# Side-chain substitutions in a minibinder against an actinomycete phospholipase

A tryptophan, with its broad indole ring, sits on a helix of our target, a phospholipase from Actinomycetes. A 93-residue minibinder is modelled against this helix and the nearby loops. Every structure and binding outcome here comes from computation, and none has been measured.

Target sequence: MIRTAARGLAATGVAMATVFATATAANAVPADKPRVLASFTQASATSYNSWASANSNRSAWSAYRFNWTTDYCTTSPDNPFGFPFKSACQRHDFGYRNYKEIGGFSANKARLDSAFHEDLKRVCNRYSGATRTSCHGLAWTYYQAVRAFG

Starting binder: MEERFKEVIKLLFKLLKNYKGKPLKEVLDEIIDLLKKYGFDEKMFKILEEFFEFVSKKNGDVLSEETIPQFQIALEILLAFYFKKKKKEEEEE

The two are predicted to dock like this:
Amino acid sequence: MIRTAARGLAATGVAMATVFATATAANAVPADKPRVLASFTQASATSYNSWASANSNRSAWSAYRFNWTTDYCTTSPDNPFGFPFKSACQRHDFGYRNYKEIGGFSANKARLDSAFHEDLKRVCNRYSGATRTSCHGLAWTYYQAVRAFG
Amino acid sequence: MEERFKEVIKLLFKLLKNYKGKPLKEVLDEIIDLLKKYGFDEKMFKILEEFFEFVSKKNGDVLSEETIPQFQIALEILLAFYFKKKKKEEEEE
């Protein structure tokens, strides 16, 4: 504790001036943002569903100041097979952009790419036979693309 | 960058049409030769080799009318991400 500028409390008199600075920092992002970001970006279906719920109600999460911007599956044209990969691309962008903003992107990239592949494979589980096989081939291609060039 | 993406894609699609009925190994070699001229590296070539092997196991070792769309889509995906990365690298200079 600084004798000249501070009191002994965690929210003291310089902390009360810091409470003024805390009030000035009332727009500060919640301290658990890294934990929430991690929970939204895991490979599991539960993690995907949590992210999707938050994405559908972004205003409830506005204090976190997440970056929700996305270019979806980049400039890829309409897939003639029609596989609905768009949301998986969106979650992958979410992980990338938010980890680049708060730090730790390099440490998390492999997991984010794996989560992307799992999201795409979950889409493919809707199909059977040759259609399912084709879907997994494209899912693998997207995964390799982000590993190599993402 | 977008012009180079469109140019490379156009050439690759023309190559696929011209090589219908050819062995996939020959098609892959031609695609790699073309991409080398545009400065692609071993990361791309490894991915393409694996994708061609995947299709060969499922559809036979010849480029067919039925598999051309699979190759076209895969090439579009790979090049789209590659050029997106290149565009970002240029913006950071």

Binder helix 3 runs along target T133, G137, W140, Q144 and F149, while helix 4 covers L138, T141, Y142 and A145 and reaches the loops. Each round makes one substitution in the reference, the best design so far.

## Round 1: L78->I

With L78->I introduced in helix 4, the predicted affinity for the target falls sharply. Leucine touches target T141 and A145, whereas isoleucine reaches only T141. Helix 3 contacts also shift, with binder I47 losing target W140 and binder K58 losing target T133. The side chains are isomers, so the likely cause is shape: isoleucine branches closer to the backbone. The starting design remains the reference.

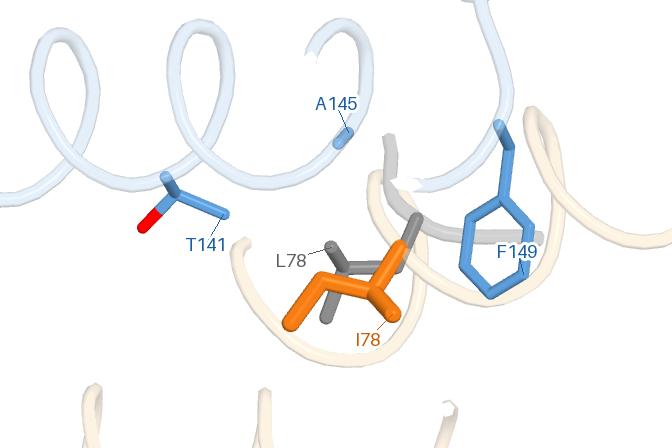
L78->I beside target T141, A145 and F149, with the old side chain gray, the new one orange and target residues blue. The close-ups each come from a single predicted structure, whose polar contacts are dashed; some don't hold up in repeat predictions, and the text doesn't count them.

## Round 2: F81->Y

For F81->Y in binder helix 4, predicted binding is higher. Both rings lie against target T74, Y142, A145, V146 and F149, so the contacts do not explain the gain. The hydroxyl may suit the polar edge of this largely hydrophobic patch. The Y81 design becomes the reference.

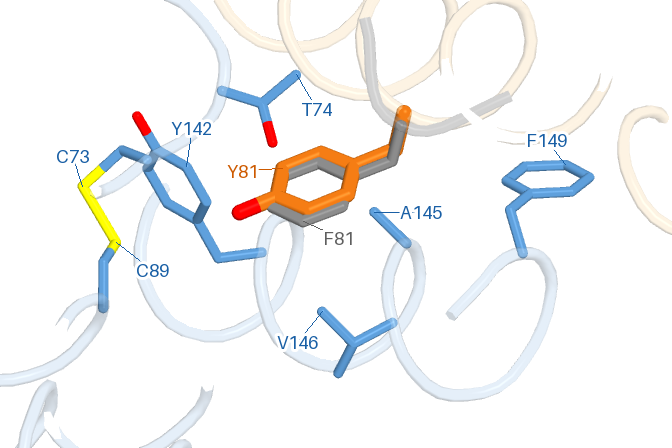
Binder F81->Y among target T74, Y142, A145, V146 and F149.

## Round 3: I77->M

The modelled effect of I77->M, also in helix 4, is much weaker binding. Methionine keeps isoleucine's contacts with target T141 and Y142 and adds A145, but binder Y81 loses target Y142 and binder I47 loses target W140. The longer, more flexible chain may gain its reach at the expense of the surrounding fit. I77 stays.

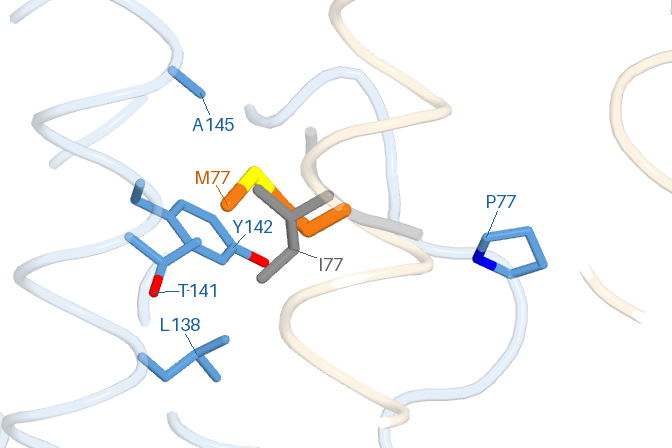
I77->M with target L138, T141, Y142 and A145.

## Round 4: I47->Y

Carrying I47->Y in helix 3, the design is predicted to bind far more weakly than the reference. Isoleucine rests against target W140 and Q144, while tyrosine exchanges W140 for A148. W140 also loses binder E50 and meets binder F54. The ring seems too bulky to take isoleucine's place, and I47 is retained.

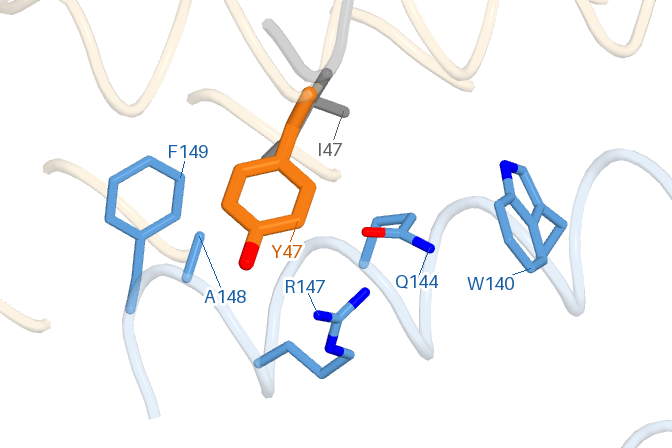
I47->Y with target W140, Q144, A148 and F149.

## Round 5: F51->W

Here F51->W in helix 3 lowers predicted binding. Like phenylalanine, the new tryptophan touches target W140, and it adds a hydrogen bond to target T141. However, binder I47 parts from W140, suggesting that the larger ring costs more in packing than the bond repays. The reference keeps F51.

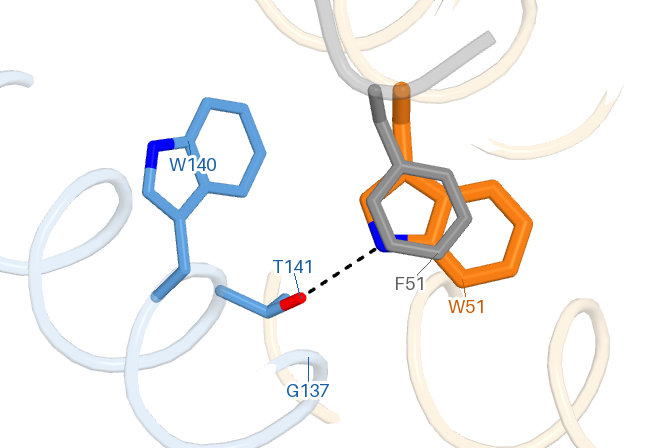
F51->W with target G137, W140 and T141.

## Round 6: L78->R

With L78->R introduced, computed affinity drops steeply. The variant cannot be placed reliably on the target, so its contacts are unknown. Leucine lies against target T141 and A145, neither of which could balance a buried positive charge, a plausible difficulty for arginine. L78 stays.

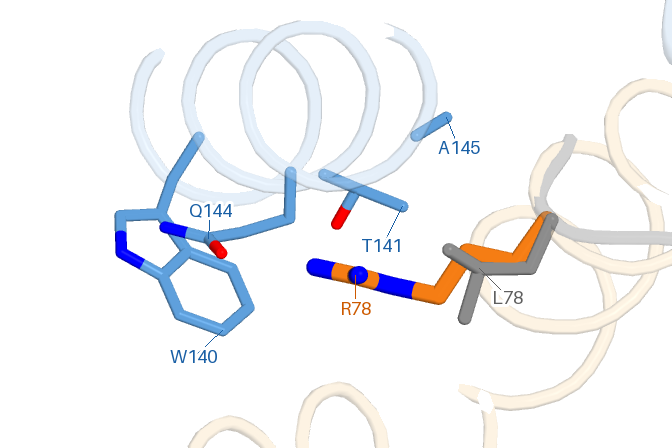
L78->R laid onto the reference pose, with target W140, T141, Q144 and A145.

## Round 7: L78->F

For L78->F, expected binding is lower, though less severely than with isoleucine or arginine. Phenylalanine preserves leucine's contacts with target T141 and A145, but binder I47 loses target W140. Taken together, these variants suggest a need for a nonpolar side chain that reaches A145 without excess bulk. Leucine is retained.

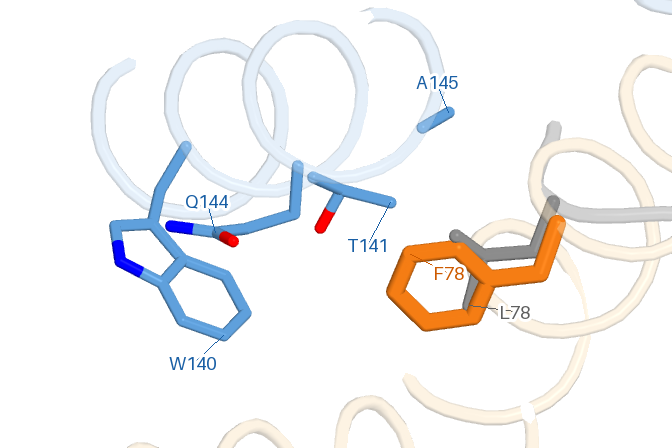
L78->F with target W140, T141, Q144 and A145.

## Round 8: E50->P

The predicted effect of E50->P is a large loss of binding. Proline touches target W140 as glutamate does, but binder I47 trades W140 for target A148. Proline lacks the amide hydrogen needed for a helical hydrogen bond, so it probably distorts helix 3. The reference is unchanged.

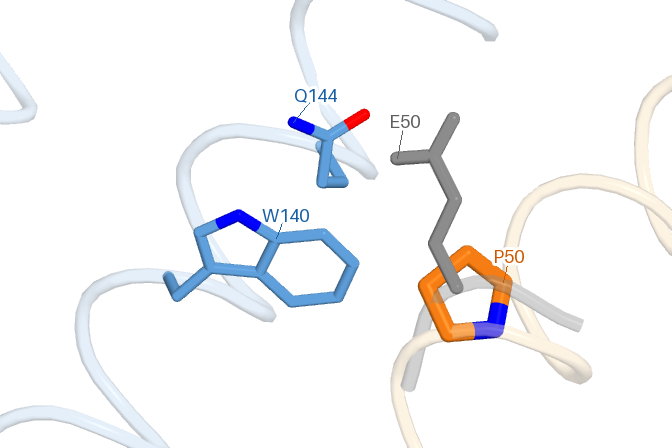
E50->P beside target W140 and Q144.

## Round 9: E50->D

Carrying E50->D, the design is expected to bind about as well as the reference. Aspartate maintains the contact with target W140, and no others change. Tolerance of the shorter acid supports the idea that proline's penalty arises in the backbone. With no clear gain, E50 stays.

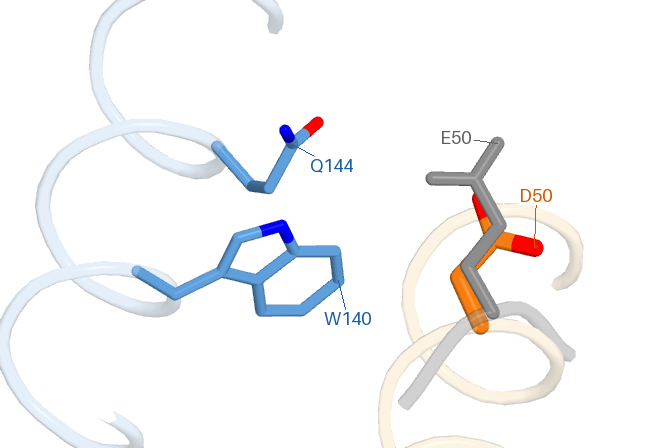
E50->D beside target W140 and Q144.

## Round 10: A74->N

Here A74->N in binder helix 4 weakens modelled binding. Alanine only grazes target L138 and T141, whereas asparagine lies against T141 and hydrogen-bonds to it. These contacts alone do not account for the loss, but stripping water from the amide may cost more than the bond returns. A74 is kept.

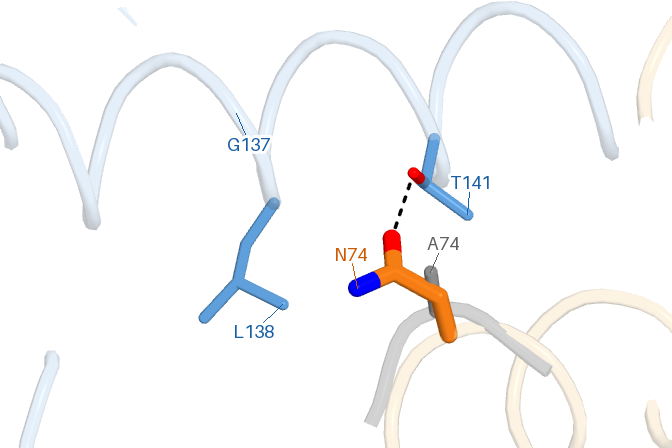
A74->N with target G137, L138 and T141.

## Round 11: I77->A

With I77->A introduced, predicted affinity falls greatly, and no dependable model of the complex emerges. Alanine's methyl group presumably cannot fill the space that isoleucine occupies against target T141 and Y142. Since methionine also fares poorly, both volume and shape appear to matter. I77 remains.

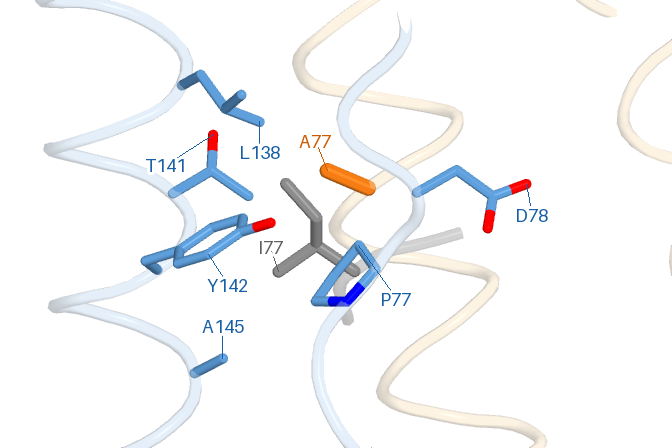
I77->A laid onto the reference pose, with target L138, T141, Y142 and A145.

## Round 12: I73->L

For I73->L in binder helix 4, computed binding is lower. In the reference, isoleucine touches target L138; leucine keeps this contact and adds P80 in a target loop. No lost contact explains the result, although isoleucine's branching may fit better. The reference keeps I73.

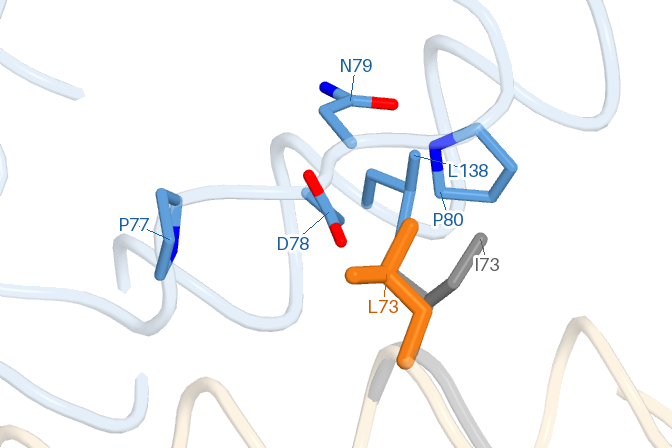
I73->L with target P77, P80 and L138.

## Round 13: Y81->I

The effect of Y81->I is a steep decline in predicted binding. The binder's tyrosine spans target T74, Y142, A145, V146 and F149, of which isoleucine retains only A145. Binder I47 also shifts from target W140 to A148. Phenylalanine and tyrosine both cover the patch, which suggests that it needs the breadth of an aromatic ring. Y81 stays.

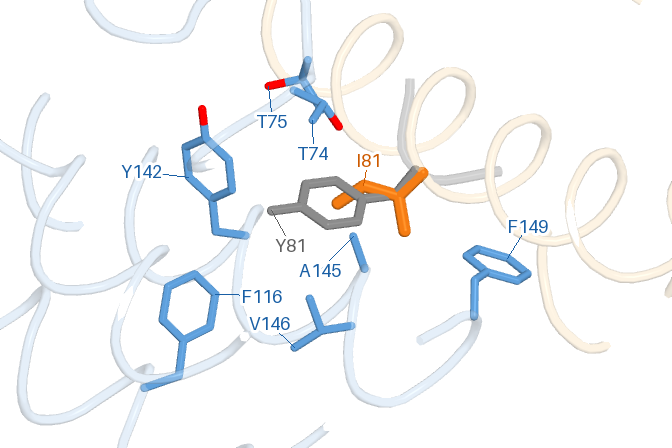
Y81->I among target T74, Y142, A145, V146 and F149.

## Round 14: E76->I

Carrying E76->I in helix 4, the design is predicted to be a weaker binder than the reference. Either side chain meets target loop residue P77, but binder K84 loses target T74. The cause is uncertain; glutamate may simply suit a partly exposed position better. E76 is retained.

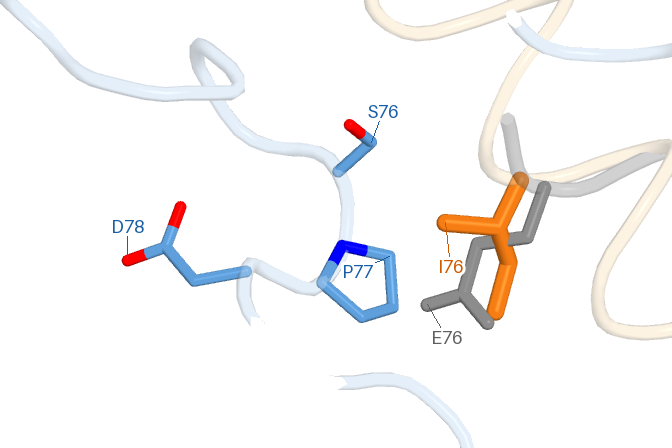
E76->I beside target S76, P77 and D78.

## Round 15: Q70->F

Here Q70->F in helix 4 raises predicted binding. Glutamine merely brushes target S134, while phenylalanine settles against S134, G137 and L138, and binder F54 gains target T133. Glycine has no side chain, so G137 probably leaves a shallow surface that a flat ring can cover. Binder K84 again loses target T74, making that loss an unlikely sole explanation for round 14. The design with F70 and Y81 becomes the reference.

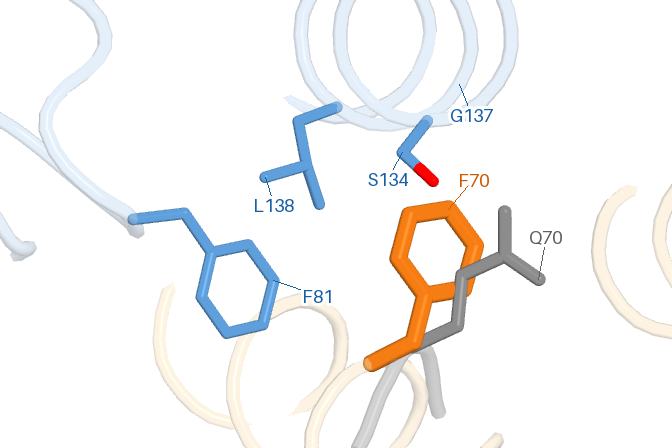
Q70->F with target F81, S134, G137 and L138.

## Round 16: D61->Y

With D61->Y introduced in a binder loop, modelled affinity falls sharply. Neither residue makes a lasting contact with the target, yet helix 3 responds: I47 loses target W140, F54 loses target T133, and K43 gains target A148. Aspartate often stabilizes turns, so the effect may be indirect, through the loop's positioning of the helices. D61 stays.

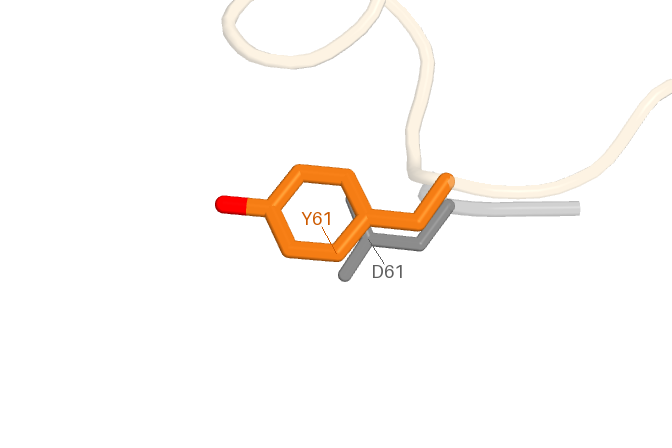
D61->Y, with no target residue near enough to be drawn.

## The design with Q70->F + F81->Y

The best design overall carries Q70->F + F81->Y. It is predicted to bind far better than the starting design, and its interface is modelled with confidence.

Final binder: MEERFKEVIKLLFKLLKNYKGKPLKEVLDEIIDLLKKYGFDEKMFKILEEFFEFVSKKNGDVLSEETIPFFQIALEILLAYYFKKKKKEEEEE

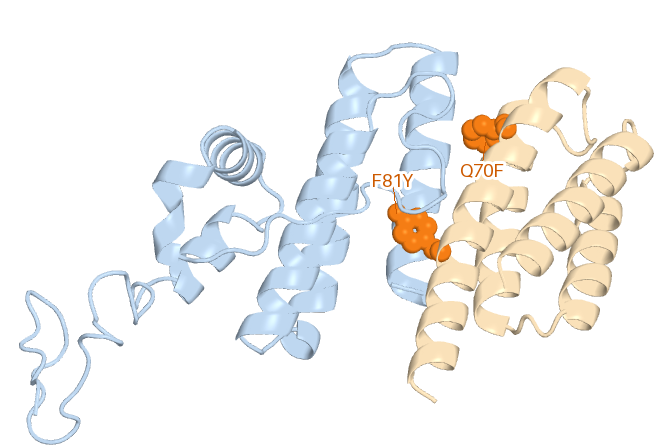
The whole complex, with the target pale blue, the binder pale orange and the side chains from Q70->F + F81->Y as orange spheres.

## What this target wants from a binder

The predictions favor a closely fitted, largely hydrophobic surface along the target helix from T133 to F149. Aromatic rings suit both ends: binder F70 over target S134, G137 and L138, and binder Y81 over target T74, Y142, A145, V146 and F149. Between them, binder helix 4 does best with isoleucine at 73 and 77, a small alanine at 74 and leucine at 78. On helix 3, I47 and F51 are favored against target W140. The I47 contact with W140 disappears in many weaker variants and may be a useful sign of overall fit.

Among the binder's acidic residues, position 50 accepts glutamate or aspartate, while E76 and D61 are preferred to the more hydrophobic replacements tried. The predictions argue against larger side chains at 47 and 51, proline at 50, a shorter or longer chain at 77, charge, extra bulk or altered branching at 78, and loss of the ring at 81. They also caution against judging a substitution by its added contacts, since both variants that gain a hydrogen bond to target T141 are predicted to bind less well.